# Designing a nanobody against a DUF5655 domain-containing protein

The site on this target, a DUF5655 domain-containing protein from Bacillota, posed a problem of mixed chemistry. Its strands and loops placed tyrosine rings among charged and small polar side chains, so a binder had to cover nonpolar surface while satisfying polar groups that would otherwise face water.

Target sequence: MSERDNKLNIIEQFKILIKSIDKYDRHYYYLDLKNKKKPALIVMQLSHTGNGYINGSYVNTSAYKTTKAGDINIKNLTDAEIIQLIDEAIHNLT

Starting nanobody: EVQLVESGGGVVQPGGSLRLSCAASGFTLSDYDMSWVRQAPGKGPEWVSSILGYDGDTLYADSVKGRFTISRDNSKNTLYLQMNSLRPEDTALYYCARDSDPFLDFAYDVSSQGTLVTVSS

Here is the predicted structure of the unmutated complex.
Amino acid sequence: MSERDNKLNIIEQFKILIKSIDKYDRHYYYLDLKNKKKPALIVMQLSHTGNGYINGSYVNTSAYKTTKAGDINIKNLTDAEIIQLIDEAIHNLT
Amino acid sequence: EVQLVESGGGVVQPGGSLRLSCAASGFTLSDYDMSWVRQAPGKGPEWVSSILGYDGDTLYADSVKGRFTISRDNSKNTLYLQMNSLRPEDTALYYCARDSDPFLDFAYDVSSQGTLVTVSS
């Protein structure tokens, strides 16, 4: 099982999230917000190499290295860290 | 003022190599997903390879895997395609393109004019 596949399995345990895949086989996960027209993008650009990003707008990023855009690369995060960040993002948005 | 200018096309024999270059101006290559696309005479466009903006992850069409290598030099703002073990079926107009929508096929908002690659004995 690839590093990306393990991350897909973890993220897809969050049944509330809606998945999209772009033409480069990068996976995206959105939270549909009842009172908003646009869903919130939680996990973005999860690529075949295991690079992927949690949207830093929805979580506390102070404990993590962030990209120029403020997002957290998940490639080297533990399963528990990924779960905790996704839980935090969902909590902050609901 | 956004431009992509390619070079390096030509005629080679089967089994030969060519290196295509694509110089970008007016934008930073590493901020975007960049692609090489080819179009053989009488056919529609065929995606060849991409280098993804954020981490530089690379992707290849099955028909070119193991033979072609996409790369970029961010200090020169230039995209490359190294083409090895060329075959007659690789004959096409090759162009580089900046992707505007990763969810739509061939949604390029900036493209180069194209350079002809002919693989012929």
């Amino acid at each position: 099982m690839s590093e990306r596949d393990n991350k897909l399995n973890i993220i897809e345990q969050f049944k509330i999230l809606i998945k999209s895949i772009d033409k480069y086989d990068r996976h995206y996960y959105y939270l549909d917000l009842k009172n908003k027209k646009k869903p919130a993008l939680i996990v973005m650009q999860l690529s075949h190499t295991g690079n992927g990003y949690i949207n830093g707008s929805y979580v506390n990023t102070s404990a993590y290295k962030t990209t120029k855009a403020g997002d957290i690369n998940i490639k080297n995060l533990t399963d528990a860290e990924i779960i905790q960040l996704i839980d935090e993002a969902i909590h902050n948005l609901t | 003022e956004v431009q992509l200018v390619e070079s390096g096309g030509g005629v080679v024999q089967p089994g030969g190599s060519l290196r295509l270059s694509c110089a970008a101006s007016g934008f930073t290559l590493s901020d975007y997903d960049m692609s090489w696309v080819r179009q053989a005479p009488g056919k529609g466009p065929e995606w060849v390879s991409s280098i993804l903006g954020y981490d530089g992850d690379t992707l290849y069409a099955d028909s070119v895997k193991g033979r072609f290598t996409i790369s970029r030099d961010n200090s020169k703002n230039t995209l490359y395609l190294q083409m090895n073990s060329l075959r007659p079926e690789d004959t096409a107009l090759y162009y580089c393109a900046r992707d505007s929508d990763p969810f739509l096929d061939f949604a390029y908002d900036v493209s180069s004019q194209g350079t002809l690659v002919t693989v012929s004995s």

All structures, and all judgments of how a change affected binding, were computed rather than measured. Each trial made one change to the baseline, the best design so far.

1. The change L52→F replaced a binder leucine that lay against target Y24 and R26. Predicted binding was stronger, and F52 entered the baseline. The ring kept both partners, although binder D33 lost contact with target Y24, and binder L59 with target H48. A flat aromatic face probably suited the tyrosine ring and the arginine's planar guanidinium group better than a branched chain did.

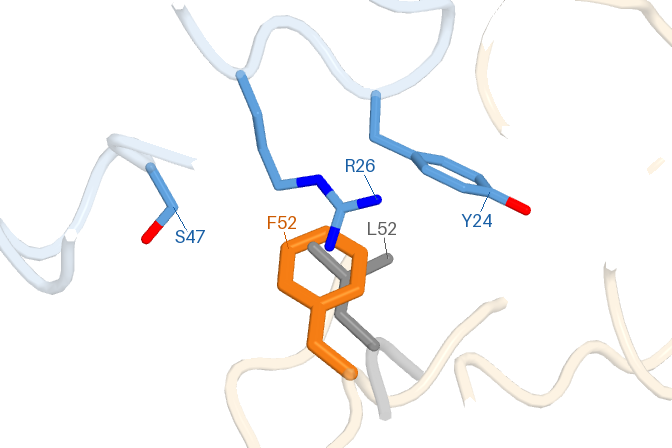
L52→F beside target Y24, R26 and S47, with the old side chain gray, the new one orange and target residues blue. Only one of the repeated predictions is pictured each time, with dashes for its possible hydrogen bonds; a bond that most other predictions lack is treated as absent in the text.

2. F52→D exchanged the ring covering target Y24 and R26 for a short acid. The variant was predicted to bind far worse, and no reliable pose emerged. Aspartate can pair with arginine, but losing nonpolar surface and burying a charge likely outweighed any such attraction.

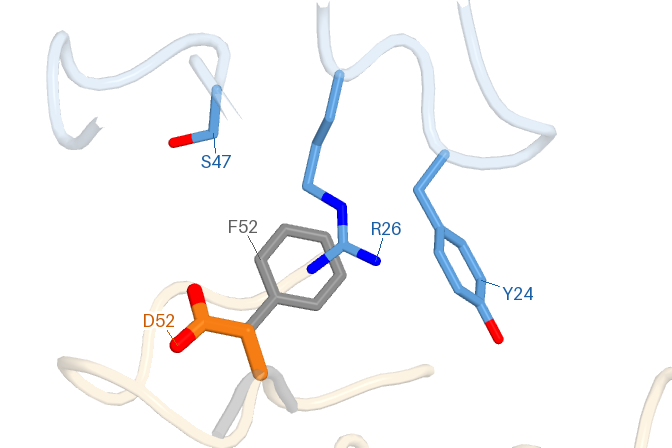
F52→D laid onto the earlier pose, with target Y24, R26 and S47.

3. P102→V altered a binder proline that touched target D22 and Y24 and shared a backbone-to-backbone hydrogen bond with target K23. This was predicted to be strongly deleterious. The binder could not be placed with confidence, perhaps because proline's ring had held the loop in shape for those contacts.

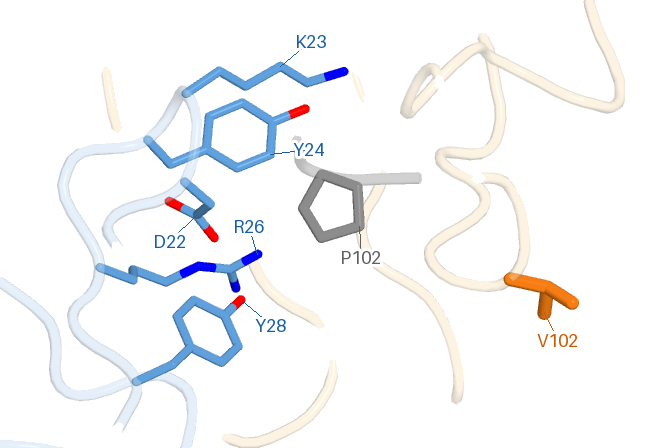
P102→V laid onto the earlier pose, near target D22, K23 and Y24.

4. D33→Q put a neutral amide where the binder had a salt bridge to target R26. Predicted binding was much weaker. No dependable pose was found, suggesting that the charge pair helped anchor the complex.

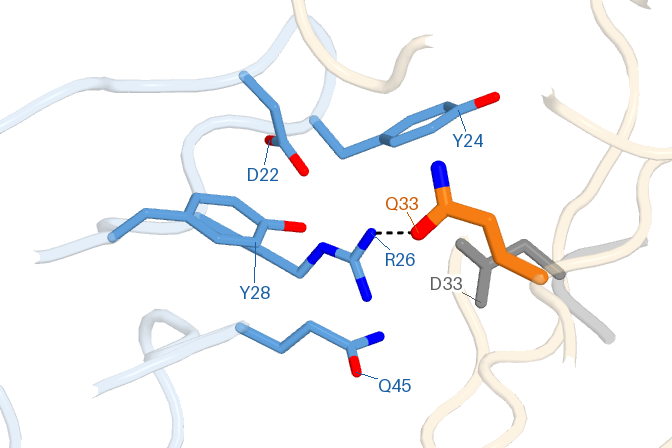
D33→Q with target residues including Y24 and R26.

5. D57→Q lengthened and neutralized a binder aspartate that hydrogen-bonded to target S47, T49 and N51 and rested against T49. The modelled interface deteriorated sharply. Glutamine only grazed T49 and N51, so this polar loop seemed to need a compact carboxylate to accept its hydrogen bonds.

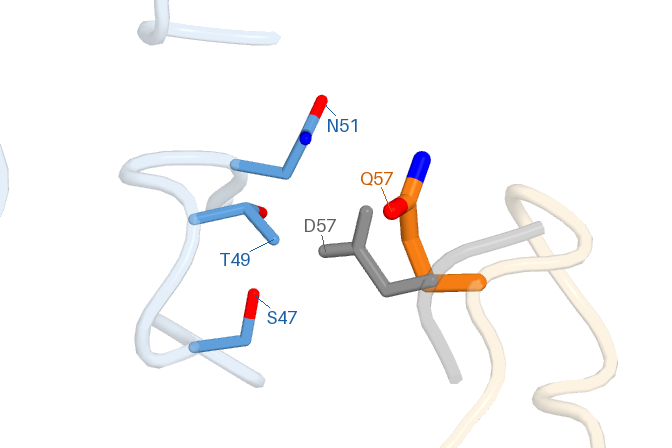
D57→Q with target S47, T49 and N51.

6. L59→D placed a charge where a binder leucine leaned on target Y24. The result was far inferior by the score and had no trustworthy pose. Aspartate is costly to strip of water, which probably made it a poor substitute beside the ring.

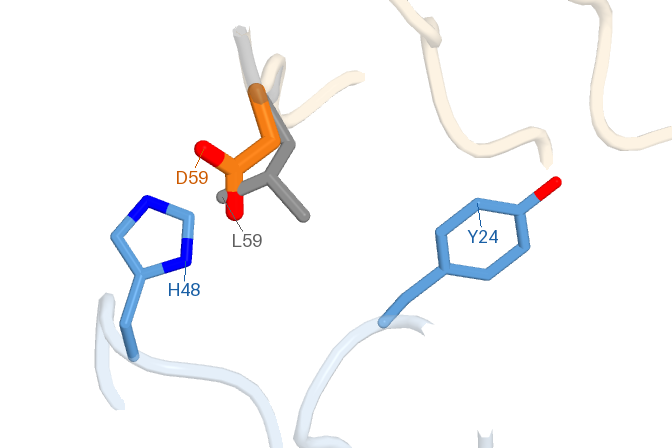
L59→D laid onto the earlier pose, with target Y24 and H48.

7. D57→H substituted an imidazole for the carboxylate bonded to target S47, T49 and N51. The design was predicted to bind much worse. Histidine hydrogen-bonded to target H48 and touched both H48 and T49, but the original bonds vanished, as did one from binder D55 to target Y53. The new contacts apparently could not replace that network.

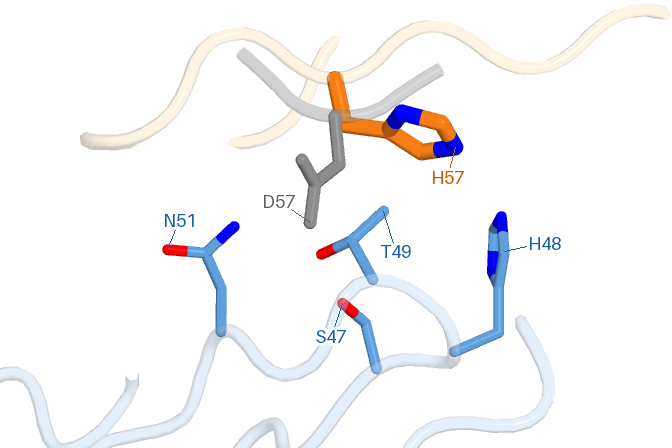
D57→H with target S47, H48, T49 and N51.

8. F52→R swapped the ring against target Y24 and R26 for a long, positive side chain. Predicted binding weakened greatly, and the pose was uncertain. Repulsion from R26 may have contributed, though the result with aspartate suggested that either charge was unwelcome.

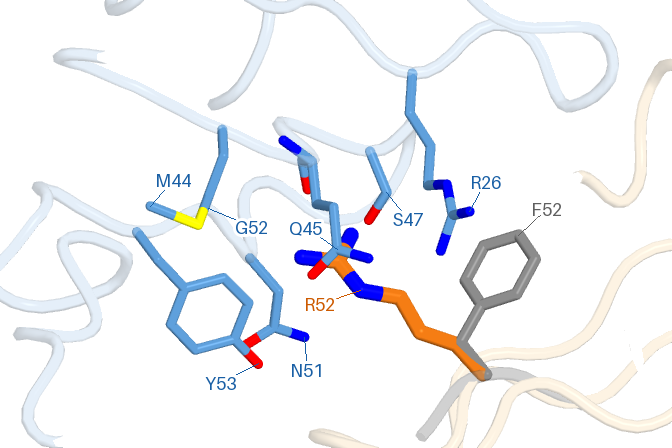
F52→R laid onto the earlier pose, near target R26, Q45, S47 and Y53.

9. F103→L trimmed a binder ring that spanned target strand residues S20, I21, D22 and Y28. The change was predicted to be highly deleterious and left no convincing pose. Being hydrophobic was apparently not enough here, as leucine lacks phenylalanine's reach and flat face.

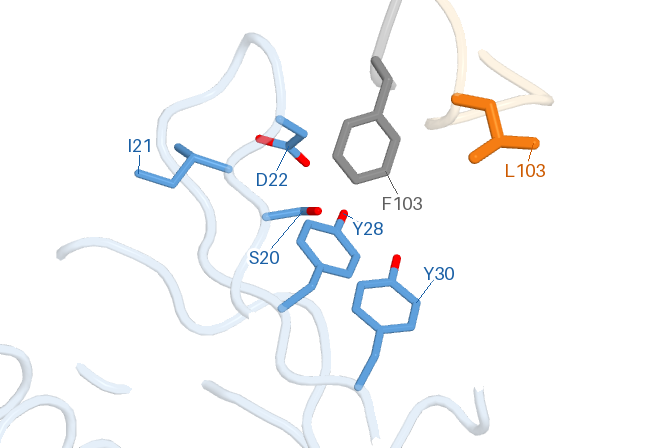
F103→L laid onto the earlier pose, near target S20, I21, D22 and Y28.

10. D55→S shortened a binder residue that touched target N51 and hydrogen-bonded to target Y53. The modelled interface improved, and S55 joined F52 in the baseline. Serine kept the N51 contact and bonded to Y53 through a backbone group, while binder F52 gained packing against target S47, and binder D57 against N51. A smaller, neutral residue may have let its neighbors settle closer and eased repulsion with D57.

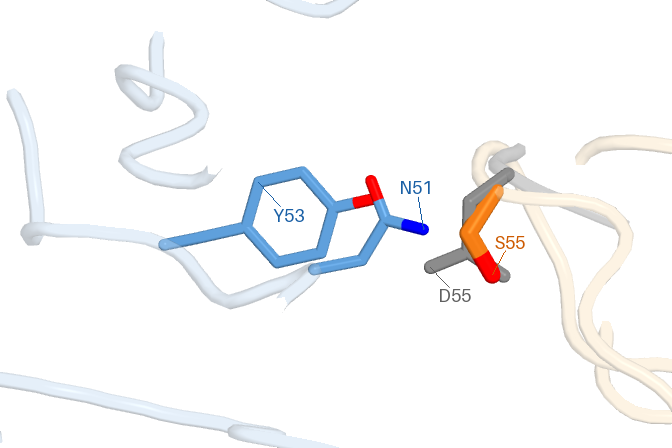
D55→S with target N51 and Y53.

11. D105→E extended a binder acid that only brushed target K23. This was predicted to be neutral, so the baseline kept D105. Glutamate's contact was just as marginal, suggesting that extra reach offered little at this edge.

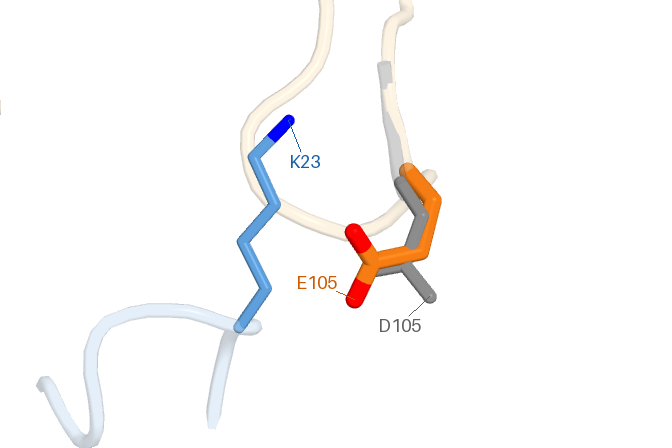
D105→E with target K23.

12. D57→Y introduced a bulky phenol where binder aspartate bonded to target S47, T49 and N51 and nestled against the latter two. Predicted binding was far weaker, with no credible pose. Like glutamine and histidine, tyrosine was larger and lacked the negative charge, so either size or charge could have been responsible.

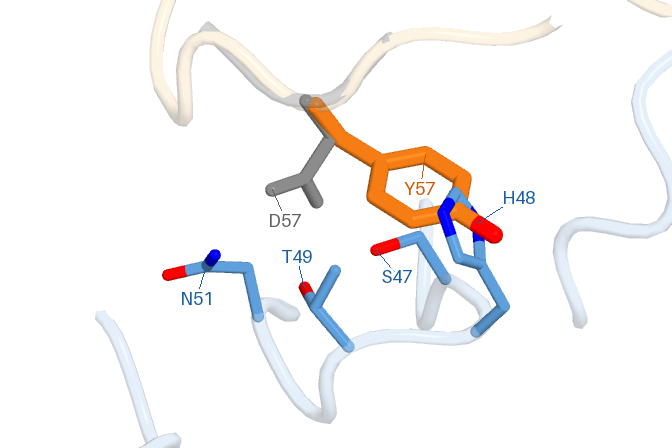
D57→Y laid onto the earlier pose, with target S47, H48, T49 and N51.

13. F103→S left a small hydroxyl in place of the ring lying across target S20, I21, D22 and Y28. The modelled interface deteriorated severely. Serine scarcely reached D22, the pose shifted, and binder D101 lost its backbone hydrogen bond to target K23. The ring had probably helped position the surrounding loop.

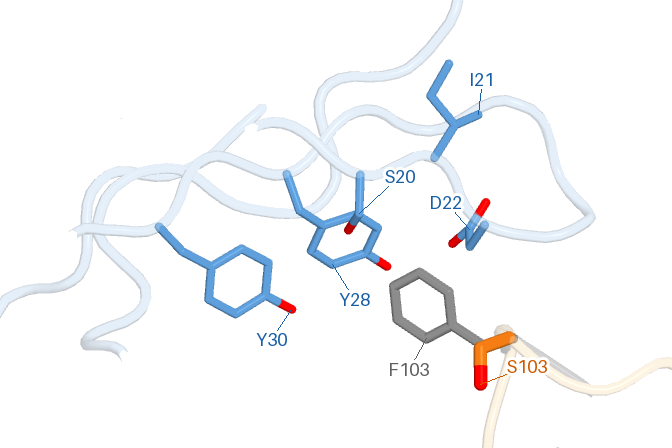
F103→S near target S20, I21, D22 and Y28.

14. D101→N removed the charge from a binder residue that made a backbone hydrogen bond to target K23. Predicted binding was essentially unchanged, and D101 stayed. Asparagine made only glancing contact with K23, so neither that bond nor the charge seemed essential.

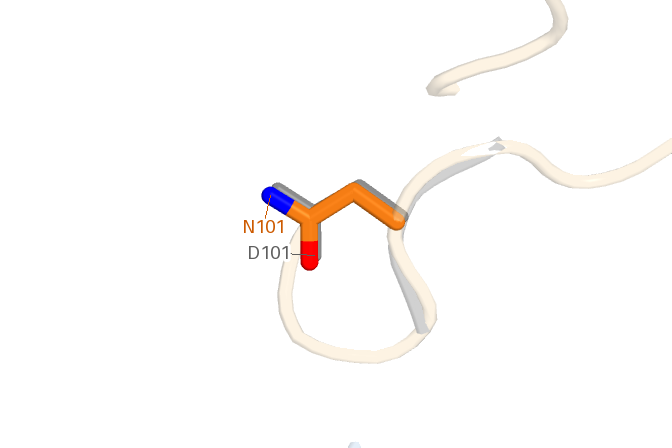
D101→N, with no target residue close enough to be drawn.

15. F52→Y added a hydroxyl to the ring seated against target Y24, R26 and S47. By the score, it was markedly inferior. Tyrosine kept those partners and hydrogen-bonded to the Y24 backbone, while binder D33 regained contact with Y24 and binder Y54 lost contact with target T67. These contacts did not explain so large a drop, though burying the hydroxyl may have cost more than its bond returned.

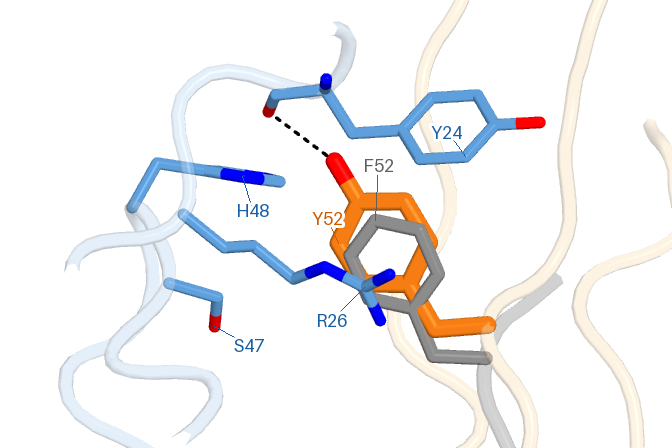
F52→Y with target Y24, R26, S47 and H48.

16. S35→I replaced a binder serine that hydrogen-bonded to target Y24. The variant was predicted to bind about equally well and was not carried forward. Isoleucine hardly met Y24, but binder S50 gained a hydrogen bond to it, which may have compensated.

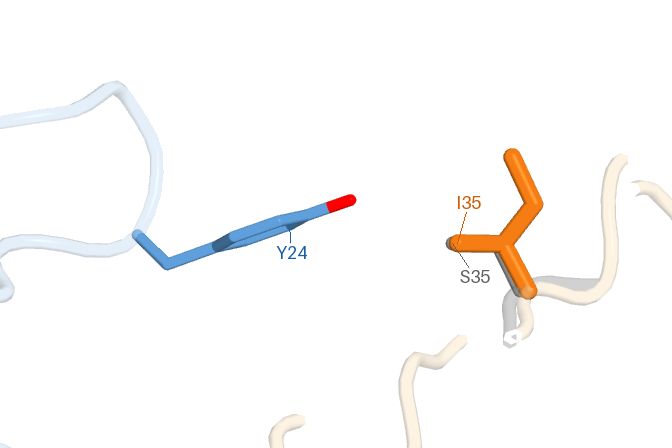
S35→I with target Y24.

17. L59→F enlarged the binder leucine beside target Y24. This design was predicted to bind far worse. The nanobody adopted a different pose, with F59 against target Y30 and P39, suggesting that the ring did not fit the original arrangement.

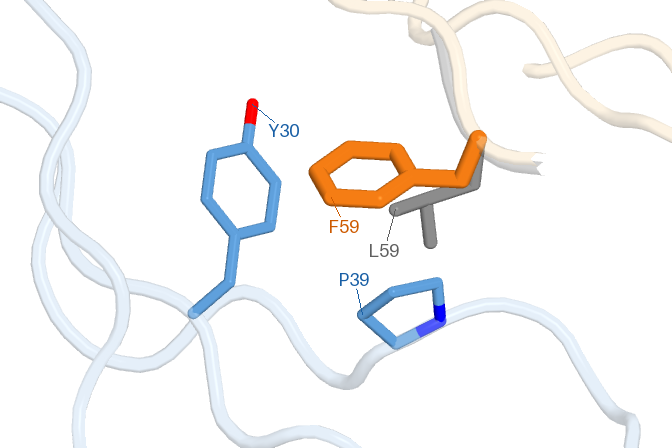
L59→F with target Y30 and P39, the old binder laid onto the new pose.

The best design carried L52→F and D55→S. It was predicted to bind far better than the starting nanobody, and its interface was modelled with confidence.

Final nanobody: EVQLVESGGGVVQPGGSLRLSCAASGFTLSDYDMSWVRQAPGKGPEWVSSIFGYSGDTLYADSVKGRFTISRDNSKNTLYLQMNSLRPEDTALYYCARDSDPFLDFAYDVSSQGTLVTVSS

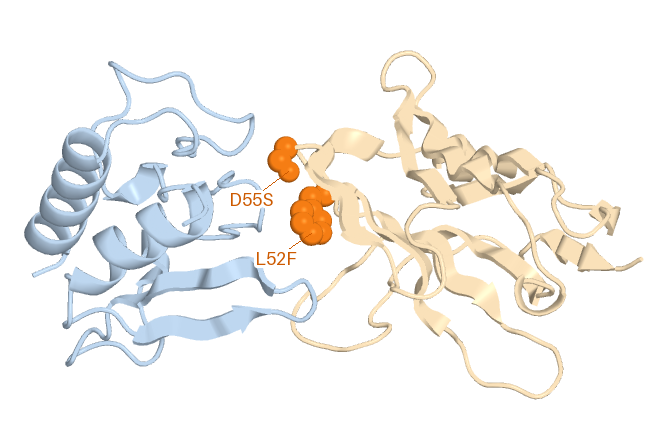
The final complex, with the target pale blue, the binder pale orange and the changed side chains F52 and S55 as orange spheres.

Overall, the predictions favored a binder with phenylalanine at 52, against target Y24, R26 and S47, and at 103, across target S20, I21, D22 and Y28. They favored aspartate at binder position 33 to pair with target R26, and at 57 to bond with target S47, T49 and N51. On the binder, proline at 102, leucine at 59 and a small, neutral serine at 55 were also preferred, while positions 35, 101 and 105 each tolerated the one change tried. The final model also had salt bridges from binder D31 to target K68 and from binder D99 to target K23, whose importance went untested. The predictions argued against a charge or hydroxyl at 52, a smaller residue at 103, a larger neutral one at 33 or 57, valine at 102, and an acid or aromatic ring at 59.